Designing a minibinder for a putative serine proteinase inhibitor from Hyalomma excavatum

Target: MARDVITLIASYTLMTLVLTEQRAANVNGNTDSKPTCETPVGELDGDPETTDNDLRYIYNGKNCTSVLVKPERFNETYPDRISCIKECSQGQDTTSCTNRPPDACSKDKGQDEDPNTCENLFGDGGPYVAYYYNATLGVCKEYCVCEDPEDRNEQTNFFNLDEFCDYRCRGYKEFKEAQAVQIETSAS

Starting binder: NKRNKQVIKYFFYKLLSRYEKLLELKKNATTEEEKLNVKRQLKELPKYFKDLEFEIKIMIKESQ

Predicted complex (target, then binder):
């Protein structure tokens, strides 16, 4: 029963992977599209009642920014923010992937070790699981928080769901490691 | 603006559909494991909407 909802979420992810294969099926040279740093023109999203739009990234001439995209236009867009930045906007701010996340829950004395702090799904207004990107490990990590960050902005390393942490930060560690190697090679 | 309204409508209907399904599962749950899983999933729905609402807000700001 509970796996039906998880299966539904996984189905959306799988749908994105299937639509990525659509571009490979098109063998005409003019339609072998890859995302580019040109801003796509026309309607990127479709009617939400009939279209499985997904969140993707484009370069708008100044920044990589998120947009909703219909499946037939996925291959004109980047699947995450870092892949867009790597290709189109390497100076763009990525501090949301390196800033210290909002503090974890800190209950009173001795309660930090409560085994049900983040697993207490029956608690009213209790702690909840959120996510941040750990740039040292190169992964989105879950942690327990007690309240929403009040001043959340585009530089805040905080996500309610891992999916959104992935959209914004996946690939960050690998991107920066490649940059560091590239700089070192150029200096020799 | 029209793009933003369609995004909100899309996720609103998806969230409502999932919420209604989870309420039915809650009503029919018989084991403690089933009850825990339904409760966990009900907690996640508002989180998805909060993150999406945040992304839409940033997208609008960056499009100007």

Every structure and every change in binding here comes from computation, not measurement.

Round 1. We begin with K50R, L52P, F54L and E62D in the binder's second helix. In that order, the original residues contact the target's D148, F164, R152/N153 and N60/T65. With these mutations, predicted binding comes out far weaker than for the starting design, which remains our parent sequence. No reliable pose emerges. A mid-helix proline is the natural suspect, though it isn't tested alone.

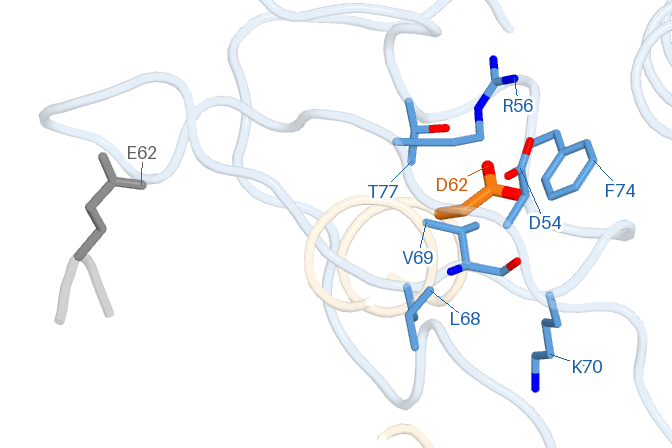
E62D laid onto the earlier pose near target R56, L68 and K70, with the old side chain gray, the new one orange and target residues blue. Throughout, dashed lines are the polar contacts of just the one model drawn; the description keeps to bonds found in a majority of the models.

Round 2. Next is F11W, in the first helix, where phenylalanine makes no steady target contact. Honestly, the F11W mutant looks like an improvement in the prediction, and it becomes the parent sequence. The pose shifts, and W11 rests against the target's L55, E163, F164 and Y167. The larger ring probably reaches a mostly hydrophobic patch that phenylalanine misses.

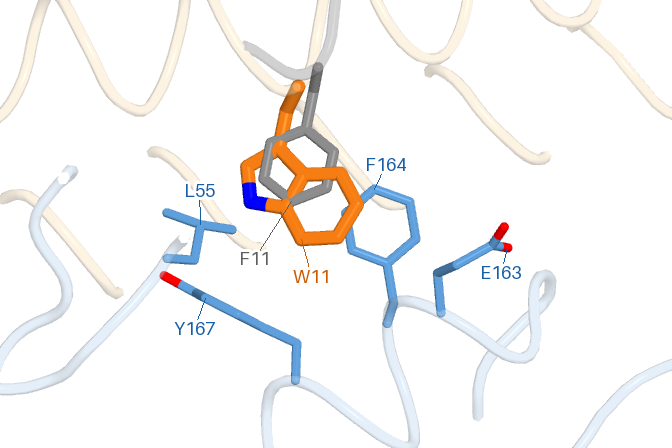
F11W with target L55, E163, F164 and Y167, the old binder laid onto the new pose.

Round 3. Now we try E44D, K47I, Y48D and E53D. Binder E44 contacts target Y128 and V129, K47 meets Y128, D148 and N160, Y48 lies against N160 and L161, and E53 is free. Together they probably impair binding, according to the model. D44 hardly reaches the target, I47 keeps only Y128, and D48 only L161. These shorter side chains may cover too little surface.

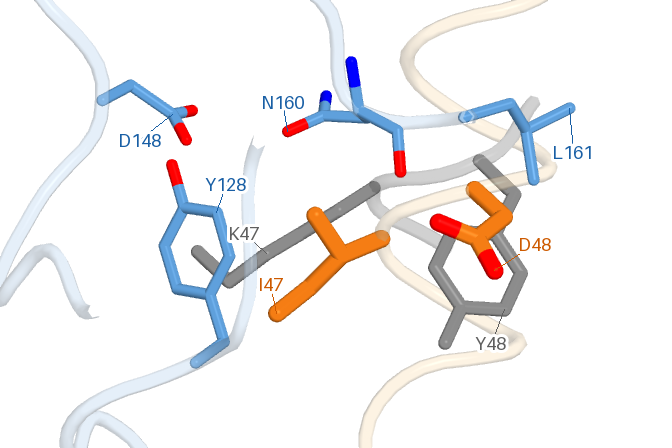
K47I and Y48D with target Y128, D148, N160 and L161.

Round 4. P46A replaces a second-helix proline that has no steady target contact. The predicted interaction is essentially undisturbed, so we keep the parent sequence. Alanine makes no contact either, although the pose shifts. It generally suits a helix better than proline, but no benefit shows here.

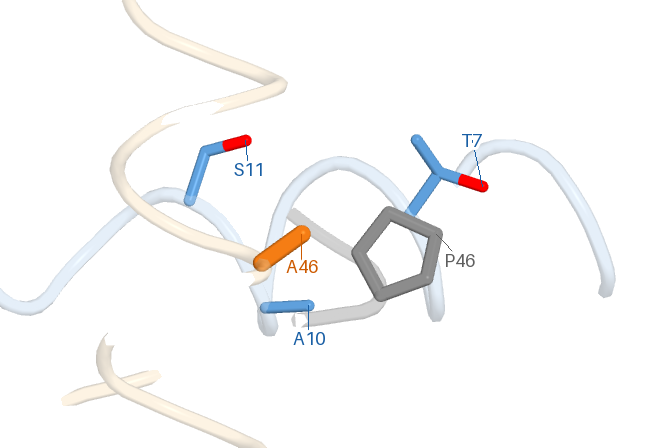
P46A near target T7, A10 and S11, the old binder laid onto the new pose.

Round 5. Take R3F, Y19D, Y48R and Q64E. Binder R3 hydrogen-bonds to the backbone of target G42 and touches L44 and V67, while Y48 covers N160 and L161. Y19 is free, and Q64 grazes target K62. With these mutations, computed binding comes out weaker than for the parent sequence. F3 keeps only V67, and R48 only L161. Phenylalanine's side chain cannot donate arginine's hydrogen bond, which may be part of the cost.

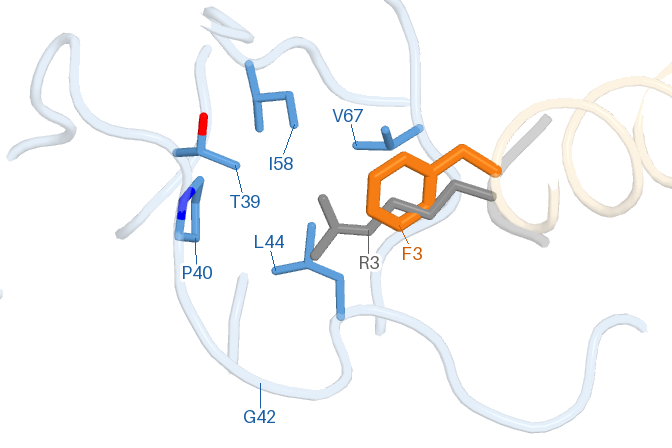
R3F with target P40, G42, L44 and V67.

Round 6. Here we have E55G and I60F. Binder E55 lies against target F164 and forms a salt bridge with R168, while I60 has no steady partner. Honestly, this mutant looks like a big step backward in the prediction. Neither new residue holds the target, and the pose moves. Glycine removes both charge and packing, and it tends to loosen helices, so it is the likelier cause.

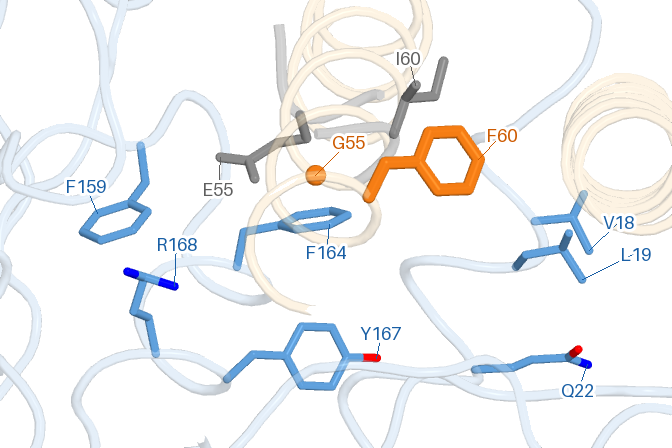
E55G and I60F with target residues including F164, Y167 and R168.

Round 7. We turn to V7Y and D51K. Binder V7 touches target L55 and V67. D51 pairs with target R152, hydrogen-bonds to N160 and the backbone of N160 and L161, and rests on F164. The pair probably impairs binding severely, the model says. In a shifted pose, Y7 gains contacts with target S66 and L68, while K51 turns to Y128 and D148. A positive amine is presumably a poor fit for a site that welcomes a carboxylate.

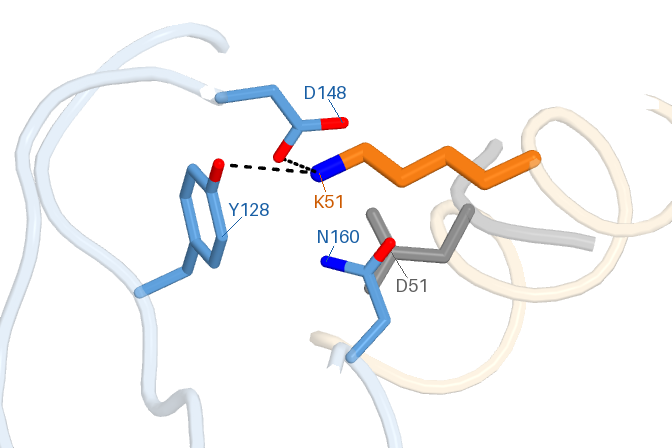
D51K with target Y128, D148 and N160, the old binder laid onto the new pose.

Round 8. Consider R3T, Q6M, D51Y and E62Q. Binder R3 and D51 have the partners we just saw, Q6 grazes target D45 and L68, and E62 pairs with target R81 and hydrogen-bonds to N60, N63 and Q92. Due to these mutations, the modelled interaction is undermined. T3 finds target D45, and M6 gains packing, but Y51 loses the polar network and Q62 the salt bridge. The added contacts apparently cannot replace those of the acids.

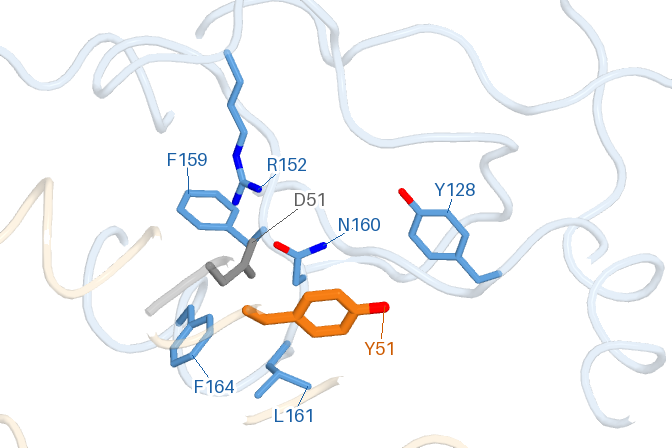
D51Y with target R152, N160, L161 and F164.

Round 9. Next come F54V and K61R. Binder F54 spans target R152, N153 and E154, and K61 forms a salt bridge with E154. With this pair, predicted binding comes out stronger, giving us a new parent sequence. V54 touches only R152, and R61 loses the bridge, while binder K57 and I58 pick up target E154 and R168. Perhaps the smaller valine lets its neighbors settle in, but the contacts don't clearly explain the gain.

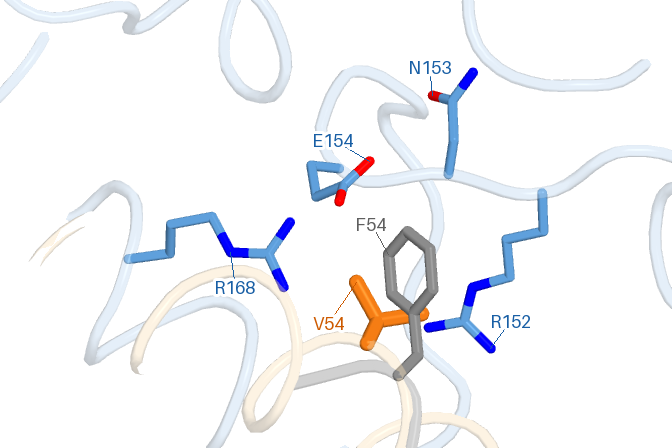
F54V with target R152, N153, E154 and R168.

Round 10. Now for R3S, Y19F, Y48F and D51P. Binder R3 only brushes the target at this point, Y19 is free, Y48 covers target N160 and L161, and D51 holds its network around R152 and N160. Honestly, the modelled mutant looks like a major step backward, with no trustworthy pose. Proline would both remove the carboxylate and strain the helix, although the other mutations may contribute.

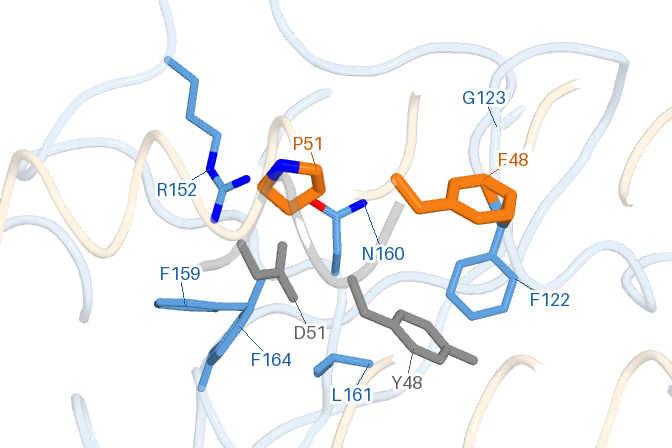
D51P and Y48F with target R152, N160, L161 and F164.

Round 11. We try N28K, E44L, I60E and R61K. Binder N28 and I60 have no steady partners, E44 now just skims target F122, Y128 and V129, and R61 skims N63 and E154. The set probably improves binding, by prediction, and becomes the parent sequence. L44 settles against target Y128, and the restored K61 regains its bridge to E154, while K28 and E60 stay free. Leucine against an aromatic ring and the recovered charge pair could both help.

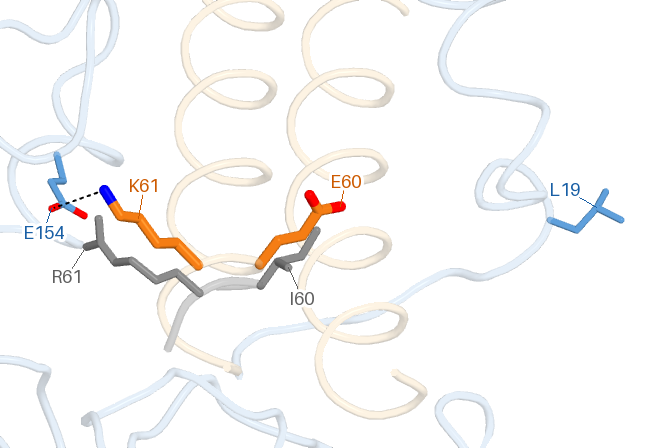
R61K and I60E with target E154 and L19.

Round 12. K5D and F12Y change first-helix residues with no steady hold on the target. The computed interaction is about the same, and the parent sequence stays. The pose shifts, but neither new residue finds a partner, which may be why even a charge reversal is tolerated.

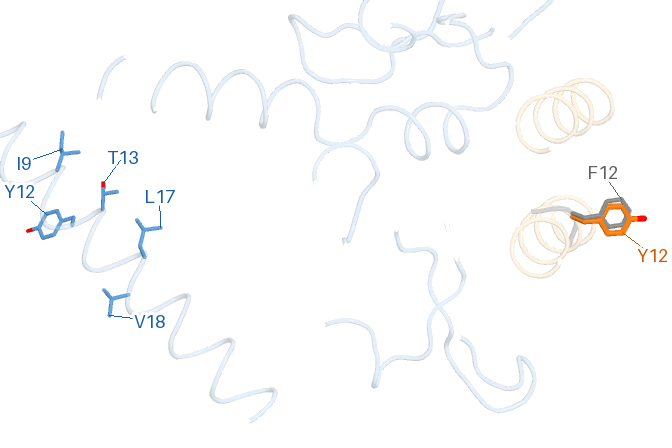
F12Y near target I9, Y12, T13 and L17.

Round 13. Take K14L, Y19L, L52I and K61G. Binder K14 and K61 form salt bridges with target E163 and E154, respectively, L52 rests on target F164, and Y19 is free. With these mutations, predicted binding comes out weaker than for the parent sequence. Both bridges vanish, I52 hardly reaches F164, and binder W11 slips off target E163 and Y167. The cost may be spread across these losses.

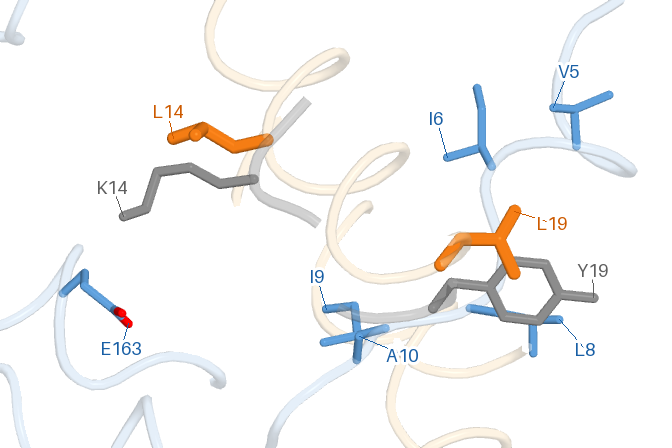
K14L and Y19L with target residues including E163, I6 and I9.

Round 14. Here are Y13L and D51E. Binder Y13 has no steady contact, while D51 sits among target R152, F159, N160, L161 and F164. Honestly, the predicted mutant looks like a step backward. L13 stays free. E51 keeps the salt bridge and backbone hydrogen bonds but loses the bond to the side chain of N160. Glutamate may simply be too long for an exact fit.

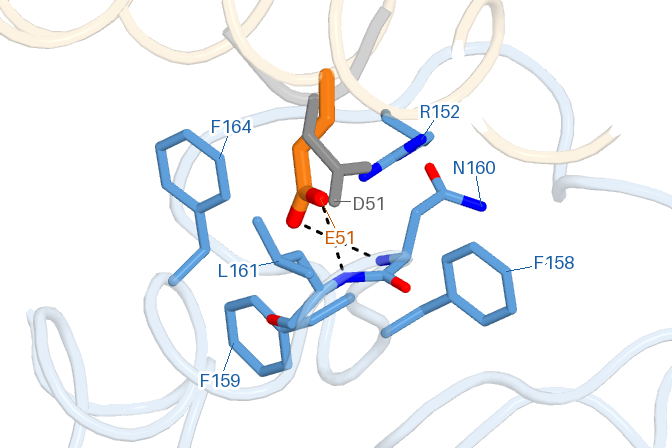
D51E with target R152, F159, N160, L161 and F164.

Round 15. Now we make Y13L alone, at that same unengaged first-helix position. It probably makes no difference to binding in the model, and we don't keep it. Leucine again finds no partner. That points to D51E as the cause of the previous loss, so even the same charge seems insufficient at position 51.

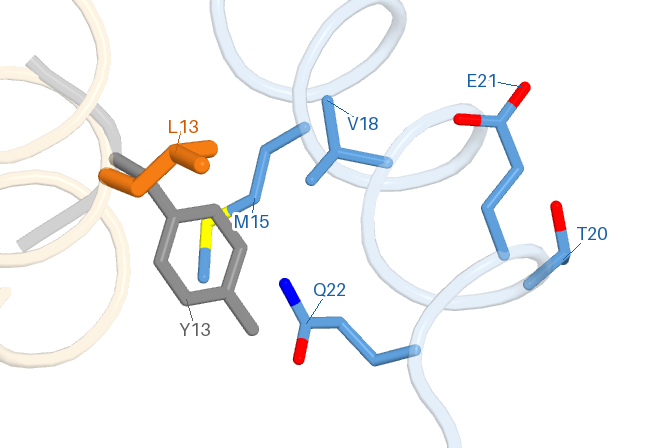
Y13L near target M15, V18, T20, E21 and Q22.

Round 16. Y13F removes the hydroxyl from the same free tyrosine. The predicted interaction is essentially undisturbed, and the parent sequence stands. F13 makes no steady contact either, so the target seems indifferent to these swaps.

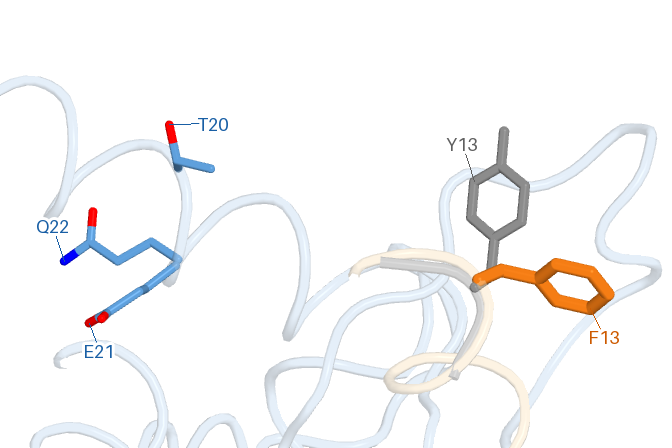
Y13F near target T20, E21 and Q22.

Our best design comes from round 11 and carries F11W, N28K, E44L, F54V and I60E. It is predicted to bind far better than the starting design, with a confidently modelled interface.

Final binder: NKRNKQVIKYWFYKLLSRYEKLLELKKKATTEEEKLNVKRQLKLLPKYFKDLEVEIKIMEKESQ

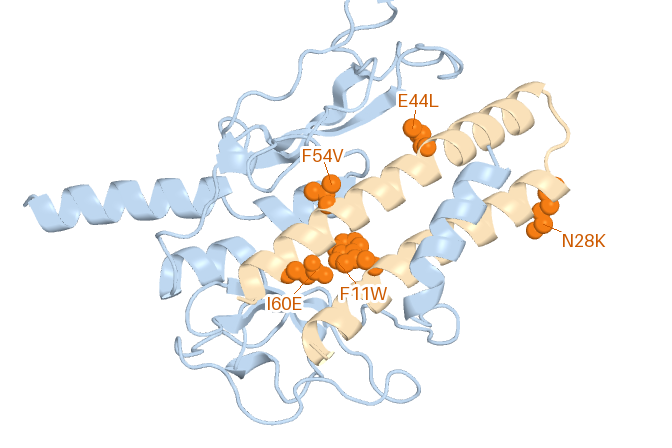
The final complex, with the target pale blue, the binder pale orange and side chains that differ from the start as orange spheres.

So what does this target want? The clearest preferences in the predictions are tryptophan at binder position 11, against target L55, F164 and Y167, and aspartate at 51, between target R152 and the backbone of N160 and L161.

The remaining evidence comes from contacts and grouped mutations, so it is less certain. The predictions favor glutamates at binder 55 and 62, facing target R168 and R81, and lysines at 14, 47, 50 and 61, facing target E163, D148 and E154. Binder R3 supplies hydrogen bonds to the target's backbone. For packing, they favor V7 on target L55 and V67, L44 on Y128, Y48 on L161, L52 on F164 and a compact V54 beside R152.

They argue against new prolines or glycines in the second helix, against removing those charge pairs wholesale, and against replacing D51, even with glutamate. The mutations tried at binder positions 5, 12, 13 and 46 offer little either way.